# Reading an Interface Step by Step: A Nanobody Against a DUF1330 Domain-Containing Protein

The target is a DUF1330 domain-containing protein from Rhodobacterales. The starting binder is a nanobody, a single antibody domain.

Target sequence: MPKGYWIVHIKVTDPETYRRYADQAPAIVARLGGAYTVDAGHSDTVEGDASLDRHVVVGFPSYHAAVAAFRSEAYQAVVPLRQASAECFFTLAEGA

Starting binder sequence: EVQLVESGGGLVQAGGSLRLSCVASGITIRDDVLAWYRQPPGNERDWVATIWDDRIYYADSVKGRFTVSRDNAKNTLYLQMNSLEPEDTATYYCWDWWEDIWGQGTLVTVSS

Structure prediction before any mutation:
Amino acid sequence: MPKGYWIVHIKVTDPETYRRYADQAPAIVARLGGAYTVDAGHSDTVEGDASLDRHVVVGFPSYHAAVAAFRSEAYQAVVPLRQASAECFFTLAEGA
Amino acid sequence: EVQLVESGGGLVQAGGSLRLSCVASGITIRDDVLAWYRQPPGNERDWVATIWDDRIYYADSVKGRFTVSRDNAKNTLYLQMNSLEPEDTATYYCWDWWEDIWGQGTLVTVSS
Repeated sequence: MPKGYWIVHIKVTDPETYRRYADQAPAIVARLGGAYTVDAGHSDTVEGDASLDRHVVVGFPSYHAAVAAFRSEAYQAVVPLRQASAECFFTLAEGA
Repeated sequence: EVQLVESGGGLVQAGGSLRLSCVASGITIRDDVLAWYRQPPGNERDWVATIWDDRIYYADSVKGRFTVSRDNAKNTLYLQMNSLEPEDTATYYCWDWWEDIWGQGTLVTVSS
């Protein structure tokens, strides 16, 4: 079964507030059956717009699981912290 | 064939300890993402803990009382449960993220 993914490109605009989100998000992701495959590691945008310079990819057992995790009460509870502190391009995608 | 087999469950008094094992076959757990879940009688399955690389995440209800570890030589994931409470009564399941497979579970009953 293809995995599902959160593919997130991020520009942090308020580092202190973003830290409060980032301190909570990994445990929530783990609870929801996700695992980070890219966790803001080293990156180099080699083509296109590099304005969102922090990249996160989270894998889930299926696309349905990725959607359910995104819509979950647990994740939605921390979304205001992320949205107040960062500009994000957040895509739910099915893997190959 | 990938399989996970839990063991170590049983009846224990409140305040007691148990260690659960999850033996994997058909995969190596060394670089895997593995988790413990539990299903209390008549309730939904709840997340307990996940081990992922060298990071371990715990549900708030078990933090400080439960410890996850793995032994790569034995291809085994462990859950050490201390200071057990009656609300810890559940069937405990091991889960593998890569294969999206579950063990058959092991029952833990905590009496008051």

The structures and the binding effects described here are all computed predictions, not laboratory measurements. Residues are numbered sequentially along each chain as shown, not by an antibody numbering scheme.

The site on the target combines a helical patch (Pro26, Ala27, Ala30, Arg31), strand residues (Ala35, Tyr36, Asp39, Gly59) and loop residues (Lys3, Gly33, Pro61). Much of it is small and nonpolar, with a few charges at hand.

In the starting model, the binder's Tyr57 covers the target's Pro26, Ala27 and Ala30. The binder's Thr50 also meets Ala30, and its Trp47 rests against Ala30 and Arg31. The binder's Val33 touches the target's Ala35, Trp52 lies against Tyr36, and Arg55 forms a salt bridge with Asp39. From the third binding loop, the binder's Trp95 contacts the target's Gly33 and Pro61, and Asp100 also touches Pro61. Trp97 is the busiest: its backbone hydrogen-bonds to the target's Lys3, its side chain hydrogen-bonds to the backbone of Gly33 and Gly59, and it lies against Lys3, Ala35, Gly59 and Pro61. The binder's Trp98 meets Lys3 through both its backbone and its side chain.

Each step below makes its substitutions on the best design so far, called the baseline.

## Step 1: Thr28Asp, Arg30Glu and Ile56Thr

According to the prediction, Thr28Asp, Arg30Glu and Ile56Thr together make the binder no better or worse at holding the target. The baseline stays as it is. Binder positions 28 and 30 lie in the first binding loop and position 56 in the second. None has a steady contact with the target before or after the change. That probably explains the flat result, even though two of the substitutions add negative charge.

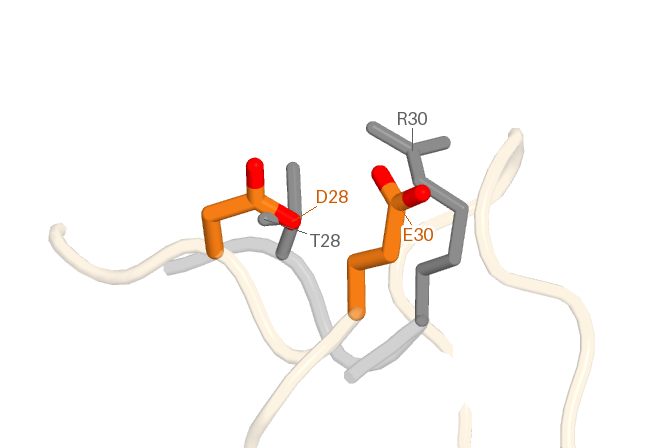
Close-up of Thr28Asp and Arg30Glu, with old side chains in gray and new ones in orange; target residues are blue in these views, but none is close enough here to be drawn. In every panel, a dashed line is a polar contact in that particular model; the discussion ignores those that don't recur across predictions.

## Step 2: Val33Leu and Asp100Lys

The variant with Val33Leu and Asp100Lys is predicted to lose a great deal of affinity for the target, so the baseline is kept. In the baseline, the binder's Val33 touches the target's Ala35 and its Asp100 touches Pro61. The model gives no trustworthy placement for the variant, so its new contacts cannot be read. One possible reason is that lysine reverses the charge at position 100, but the two substitutions are not separated.

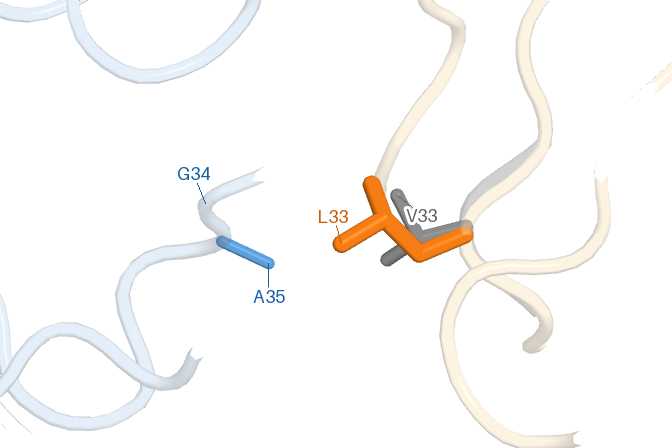
Close-up of Val33Leu, laid onto the earlier design's pose, near the target's Gly34 and Ala35.

## Step 3: Arg55Ser and Trp97Tyr

With Arg55Ser and Trp97Tyr introduced, the predicted affinity of the binder for the target falls sharply. Neither substitution is carried forward. Arg55 is the binder's partner for the target's Asp39, while Trp97 joins Lys3, Gly33, Ala35, Gly59 and Pro61. The variant's position on the target is too uncertain to interpret. Serine is uncharged and cannot replace the salt bridge, which likely contributes, though the smaller Tyr97 may matter as much.

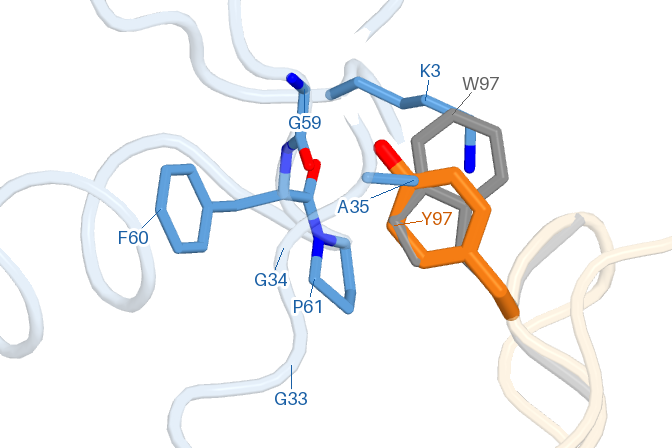
Close-up of Trp97Tyr, laid onto the earlier design's pose, with target residues including Lys3, Gly33, Gly59 and Pro61.

## Step 4: Val33Gly, Trp52Phe and Asp100Gly

According to the prediction, Val33Gly, Trp52Phe and Asp100Gly make the binder far worse at holding the target, and the baseline is unchanged. The side chains being replaced meet the target's Ala35, Tyr36 and Pro61 respectively. No reliable arrangement emerges for the variant. Glycine has no side chain, so the loss of surface at positions 33 and 100 is a plausible cause; the share due to Phe52 is unknown.

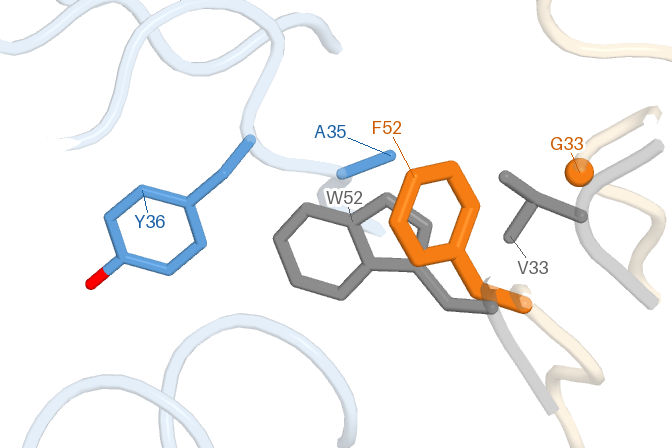
Close-up of Trp52Phe and Val33Gly near the target's Ala35 and Tyr36.

## Step 5: Trp95Tyr and Asp100Gly

The variant with Trp95Tyr and Asp100Gly is predicted to lose much of its affinity for the target. The baseline remains in place. Both old side chains, in the binder's third loop, touch the target's Pro61, and Trp95 also reaches Gly33. What replaces those contacts is unclear, because the modelled complex is not dependable. Both substitutions shrink the side chain, so weaker coverage of Pro61 may be to blame.

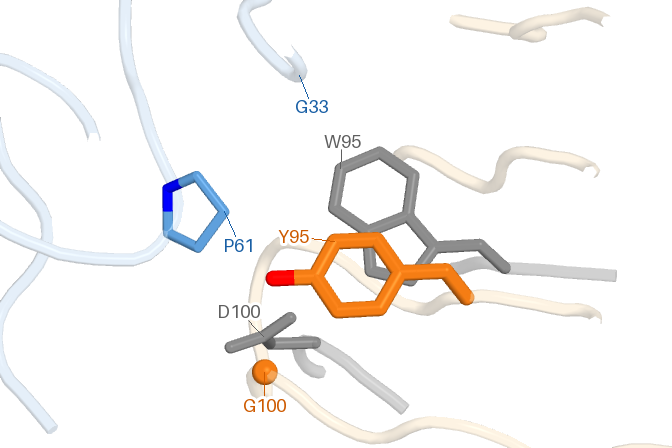
Close-up of Trp95Tyr and Asp100Gly near the target's Gly33 and Pro61.

## Step 6: Val33Pro and Tyr57Asp

With Val33Pro and Tyr57Asp introduced, the predicted affinity of the binder for the target drops by a large margin, and the baseline stands. Val33 had been against the target's Ala35, and Tyr57 against Pro26, Ala27 and Ala30. The variant's contacts cannot be read with any confidence. Aspartate places a charge where an aromatic ring had covered small nonpolar residues, a likely mismatch, although Pro33 could also be responsible.

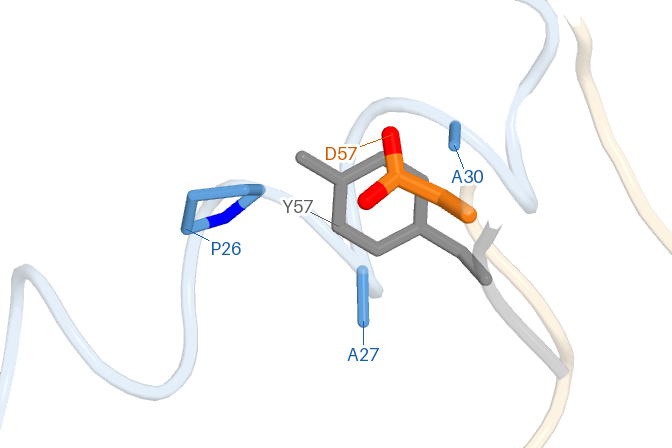
Close-up of Tyr57Asp near the target's Pro26, Ala27 and Ala30.

## Step 7: Thr50Tyr, Trp52Phe and Trp95Tyr

According to the prediction, Thr50Tyr, Trp52Phe and Trp95Tyr make the binder much worse at holding the target. None of the three is kept. In the baseline, the binder's Thr50 meets the target's Ala30, Trp52 meets Tyr36, and Trp95 meets Gly33 and Pro61. The model cannot settle on how the variant sits. Tyrosine is far larger than threonine and may crowd the space beside Ala30, but this trio does not show which change does the harm.

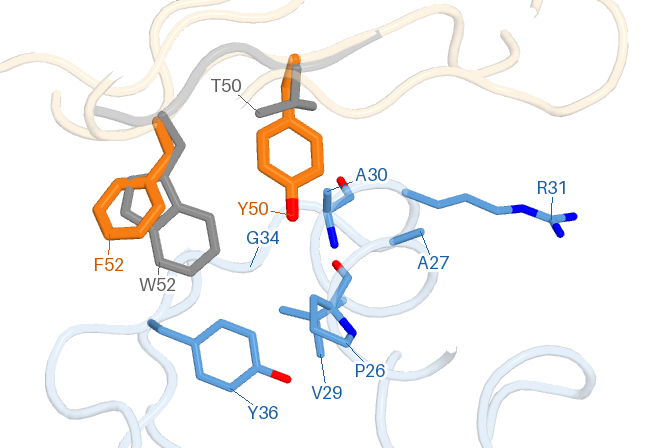
Close-up of Trp52Phe and Thr50Tyr, laid onto the earlier design's pose, with target residues including Ala30, Arg31 and Tyr36.

## Step 8: Val33Gln and Trp98Gln

The variant with Val33Gln and Trp98Gln is predicted to gain affinity for the target, and it becomes the new baseline. Gln33 keeps the old contact with the target's Ala35, and its side chain adds a hydrogen bond to the backbone of Gly34. Gln98 gives up the tryptophan's side-chain contact with Lys3 but keeps the hydrogen bond from its own backbone to that residue. The polar side chain of Gln33 is a reasonable source of the gain, though the pair was tested only together.

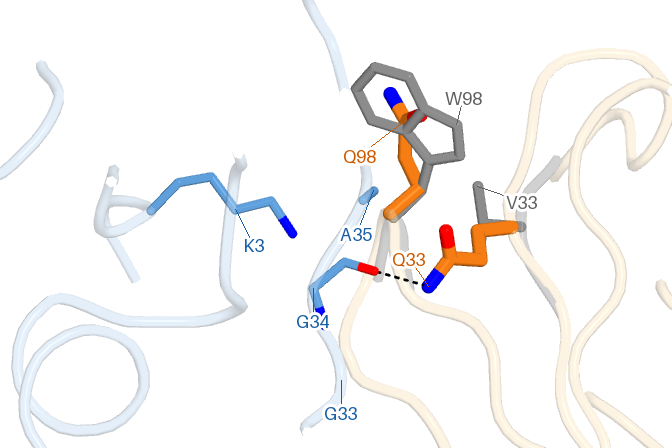
Close-up of Val33Gln and Trp98Gln near the target's Lys3, Gly33, Gly34 and Ala35.

## Step 9: Arg55Gly and Asp100Gly

With Arg55Gly and Asp100Gly introduced, the predicted affinity of the binder for the target falls heavily. The baseline from Step 8 is retained. Arg55 had held the target's Asp39 through a salt bridge, and Asp100 had touched Pro61. The variant has no believable placement to examine. Glycine offers neither charge nor side chain, so losing the salt bridge is a probable factor, with Gly100 as a second suspect.

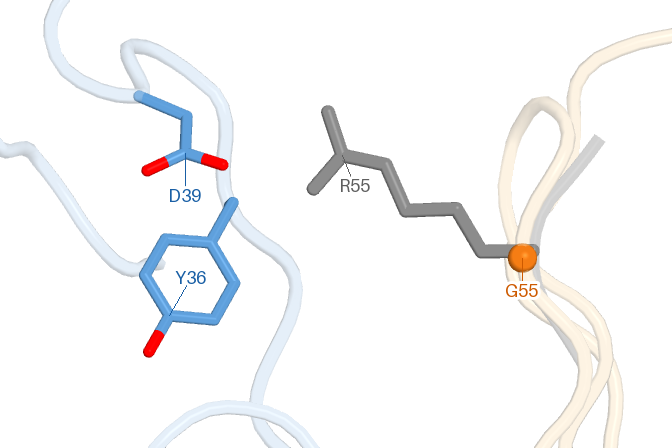
Close-up of Arg55Gly, laid onto the earlier design's pose, near the target's Tyr36 and Asp39.

## Step 10: Arg55Tyr and Tyr57Pro

According to the prediction, Arg55Tyr and Tyr57Pro make the binder far worse at holding the target, and the baseline does not change. The first substitution removes the partner of the target's Asp39; the second removes the ring lying over Pro26, Ala27 and Ala30. The resulting complex is not modelled reliably. Tyrosine can be large and polar, yet it lacks arginine's positive charge, which may be what Asp39 needs. The effect of Pro57 is not separated from this.

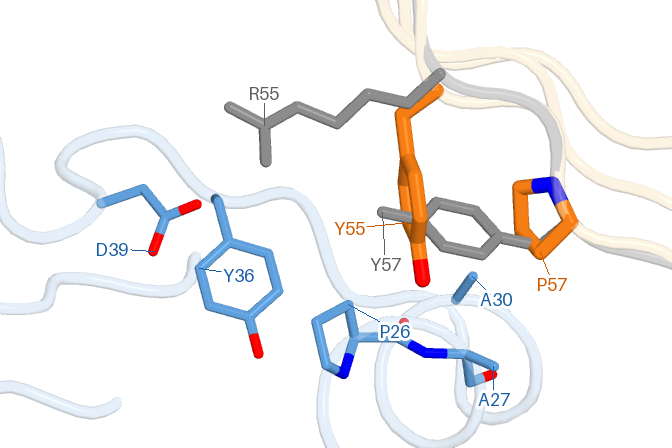
Close-up of Tyr57Pro and Arg55Tyr, laid onto the earlier design's pose, with target residues including Pro26, Ala30 and Asp39.

## Step 11: Thr50Asp and Tyr57Lys

The variant with Thr50Asp and Tyr57Lys is predicted to lose affinity for the target on a large scale. The baseline holds its place. Both old side chains meet the target's Ala30, and Tyr57 also covers Pro26 and Ala27. The new contacts are too uncertain to describe. Both substitutions bring charge to a largely nonpolar patch, which is a plausible reason for the loss.

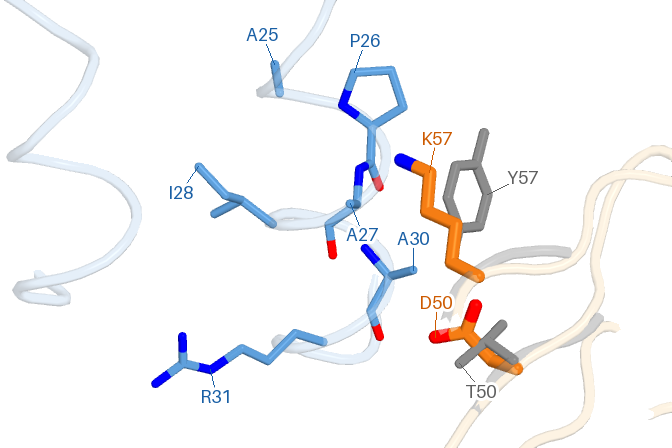
Close-up of Tyr57Lys and Thr50Asp, laid onto the earlier design's pose, with target residues including Pro26, Ala27 and Ala30.

## Step 12: Thr50Ser and Asp100Gln

With Thr50Ser and Asp100Gln introduced, the affinity of the binder for the target is predicted to fall, though less drastically than in the step before. The baseline is kept. This time the contacts can be read. Ser50 has only a faint touch on the target's Ala30, while Gln100 still rests against Pro61. Elsewhere, the binder's Trp97 loses its backbone hydrogen bond to Lys3 and its contact with Pro61. Serine lacks threonine's methyl group, which may explain the weaker touch on Ala30; the cause of the shift at Trp97 is not isolated.

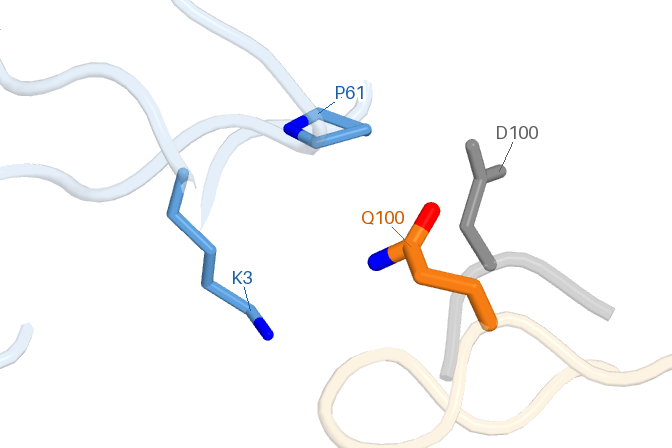
Close-up of Asp100Gln near the target's Lys3 and Pro61.

## Step 13: Gln33Leu, Arg55Gly and Asp100Phe

According to the prediction, Gln33Leu, Arg55Gly and Asp100Phe make the binder far worse at holding the target. All three are set aside. In the baseline, Gln33 hydrogen-bonds to the backbone of the target's Gly34 and touches Ala35, Arg55 pairs with Asp39, and Asp100 meets Pro61. No placement of the variant can be trusted. Leucine's side chain cannot form a hydrogen bond and glycine cannot form a salt bridge, so the loss of polar contacts is a likely reason.

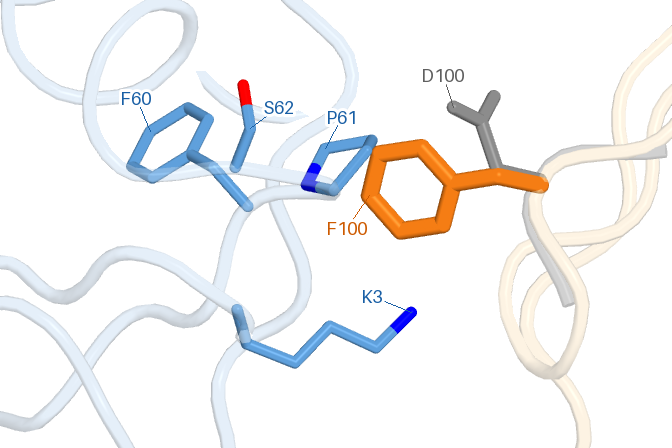
Close-up of Asp100Phe, laid onto the earlier design's pose, with target residues including Lys3, Phe60 and Pro61.

## Step 14: Tyr57Lys and Gln98Met

The variant with Tyr57Lys and Gln98Met is predicted to lose affinity for the target, a plain loss rather than a collapse. The baseline is unchanged. Lys57 touches only the target's Ala27, where Tyr57 had also covered Pro26 and Ala30. Met98 keeps its backbone hydrogen bond to Lys3. The side chain of the binder's Tyr37 even gains a hydrogen bond to the backbone of the target's Arg31, but this does not rescue the design. The lost aromatic coverage at position 57 is the likeliest reason.

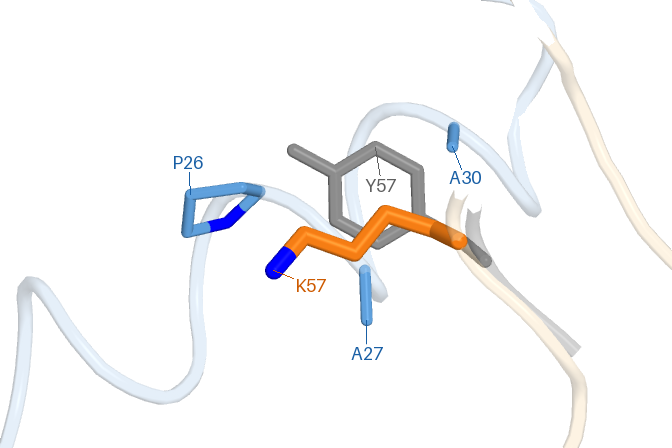
Close-up of Tyr57Lys near the target's Pro26, Ala27 and Ala30.

## Step 15: Trp52Tyr and Asp100Tyr

With Trp52Tyr and Asp100Tyr introduced, the predicted affinity of the binder for the target falls a long way, and the baseline stays. In the current model, the binder's Trp52 makes only slight contact with the target's Tyr36, while Asp100 still meets Pro61. The variant's own contacts cannot be judged. Tyr100 is bulkier than aspartate and lacks its negative charge, either of which may count against it, but Tyr52 cannot be excluded.

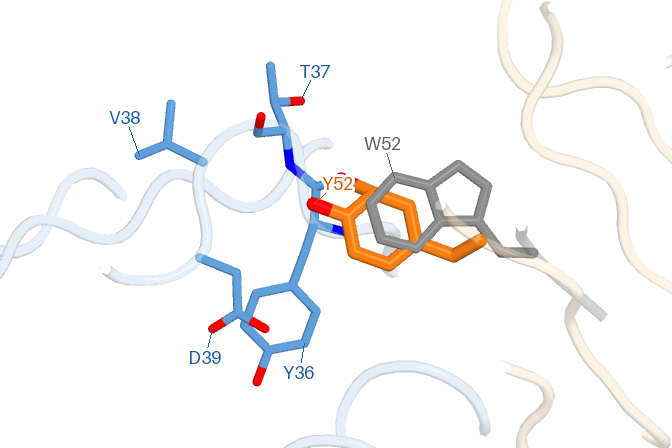
Close-up of Trp52Tyr, with target residues including Tyr36 and Asp39.

## Step 16: Arg55Ile, Tyr57Trp and Asp100Gly

According to the prediction, Arg55Ile, Tyr57Trp and Asp100Gly make the binder far worse at holding the target. The baseline remains the design to beat. The salt bridge to the target's Asp39, the ring over Pro26, Ala27 and Ala30, and the contact with Pro61 are all altered at once, and the model offers no dependable view of what follows. Isoleucine has no charge to offer Asp39, a likely contributor. Trp57 is still aromatic, so its own effect remains open.

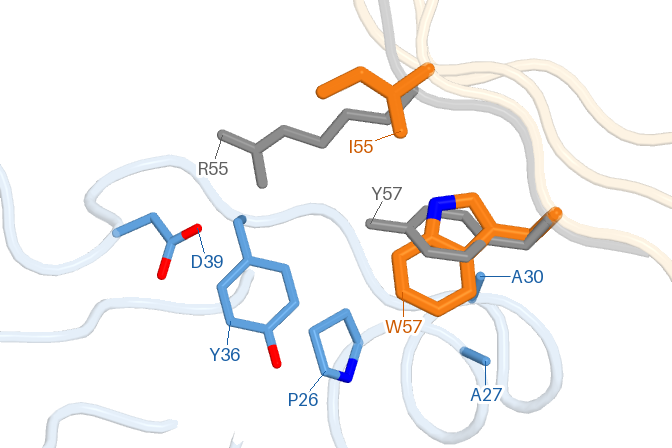
Close-up of Tyr57Trp and Arg55Ile, laid onto the earlier design's pose, with target residues including Pro26, Ala30 and Asp39.

## Step 17: Arg30Lys, Asp53Arg and Ile56Lys

The variant with Arg30Lys, Asp53Arg and Ile56Lys is predicted to gain affinity for the target, and it becomes the new baseline. None of these binder positions has a steady contact with the target, before or after, so the contacts do not explain the gain. The substitutions do make the binder more positive, and the target has more acidic than basic residues. Long-range attraction is therefore possible, but it remains a tentative idea.

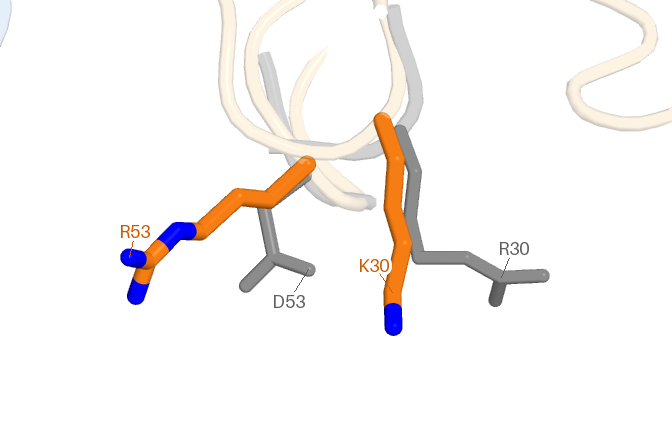
Close-up of Asp53Arg and Arg30Lys, with no target residue close enough to be drawn.

## Step 18: Trp52Gly and Tyr57Phe

With Trp52Gly and Tyr57Phe introduced, the affinity of the binder for the target is predicted to rise, and this design replaces the baseline. In the previous model, the side chain of the binder's Trp52 hydrogen-bonds to the backbone of the target's Tyr36; Gly52 has no steady contact. Phe57 keeps all of Tyr57's contacts with Pro26, Ala27 and Ala30. Phenylalanine is the less polar ring, which may suit this nonpolar patch, but the pair shares the credit.

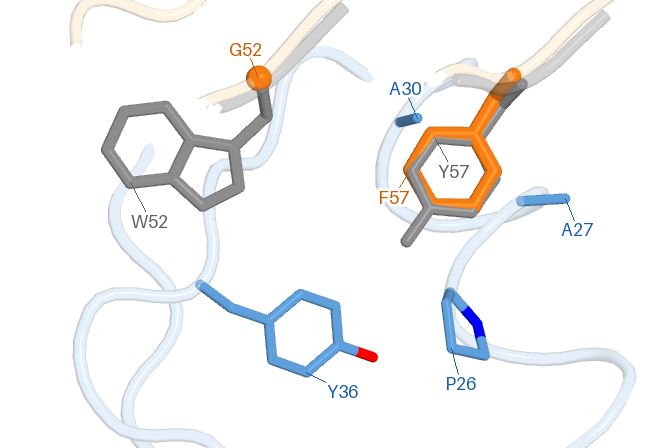
Close-up of Tyr57Phe and Trp52Gly near the target's Pro26, Ala27, Ala30 and Tyr36.

## Step 19: Thr50Asp, Phe57Met and Asp100Tyr

According to the prediction, Thr50Asp, Phe57Met and Asp100Tyr make the binder far worse at holding the target, so the baseline from Step 18 stands. Thr50 and Phe57 both meet the target's Ala30, Phe57 also covers Pro26 and Ala27, and Asp100 touches Pro61. The variant's placement is again unreliable. Asp50 adds a charge beside Ala30, which may hurt, while Met57 is nonpolar but gives up the aromatic ring. The three effects cannot be told apart.

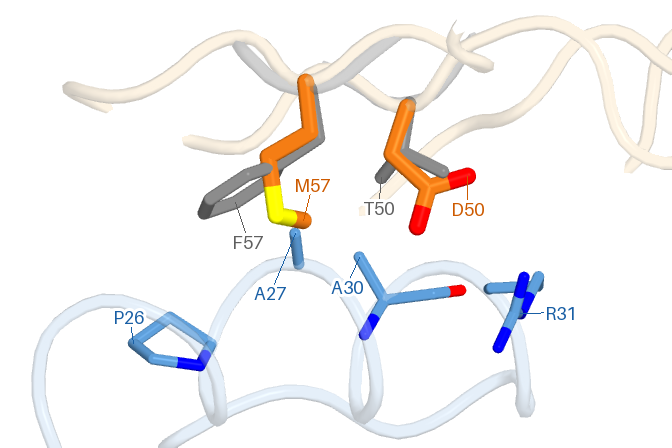
Close-up of Phe57Met and Thr50Asp, laid onto the earlier design's pose, with target residues including Pro26, Ala27 and Ala30.

## The final design

The best design is the one reached in Step 18. It differs from the start by Arg30Lys, Val33Gln, Trp52Gly, Asp53Arg, Ile56Lys, Tyr57Phe and Trp98Gln, and it is predicted to hold the target far better than the starting binder.

Final binder sequence: EVQLVESGGGLVQAGGSLRLSCVASGITIKDDQLAWYRQPPGNERDWVATIGRDRKFYADSVKGRFTVSRDNAKNTLYLQMNSLEPEDTATYYCWDWQEDIWGQGTLVTVSS

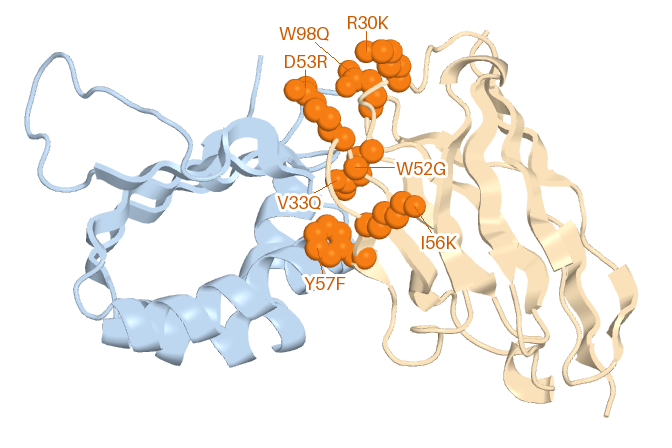
The whole final complex, with the target in pale blue, the binder in pale orange, and the side chains that differ from the start as orange spheres.

## What this target wants from a binder

The predictions favor a phenylalanine or tyrosine at binder position 57, over the target's Pro26, Ala27 and Ala30. Aspartate, proline, lysine, methionine and tryptophan there all appear in weaker designs, though always with other substitutions. Beside it, threonine at position 50 suits Ala30 better than the serine, aspartate or tyrosine combinations tried.

At position 55, the predictions favor arginine, which pairs with the target's Asp39. Every design that replaces it, always with an uncharged residue, fares far worse, but never as a single change. At position 33, glutamine is favored for its hydrogen bond to the backbone of Gly34 and its contact with Ala35; leucine, glycine and proline appear only in failing combinations.

In the third loop, the predictions favor keeping Trp95 against Gly33 and Pro61, and Trp97 among Lys3, Gly33, Ala35 and Gly59. Tyrosine does poorly in the combinations tried at either position. Asp100 is also worth keeping beside Pro61: lysine, glycine, glutamine, phenylalanine and tyrosine all accompany losses. Position 98 is more forgiving of its side chain, since its link to Lys3 comes from the backbone, and glutamine serves well there. Trp47 rests against Ala30 and Arg31 throughout but is never tested.

Not every contact needs defending. Trp52 gives way to glycine in an improved design, although alongside Tyr57Phe. Positive residues at positions 30, 53 and 56 are favored as a group, for reasons the contacts do not show. Above all, the predictions advise against putting charge on the nonpolar patch around Ala30, or removing the charge that faces Asp39.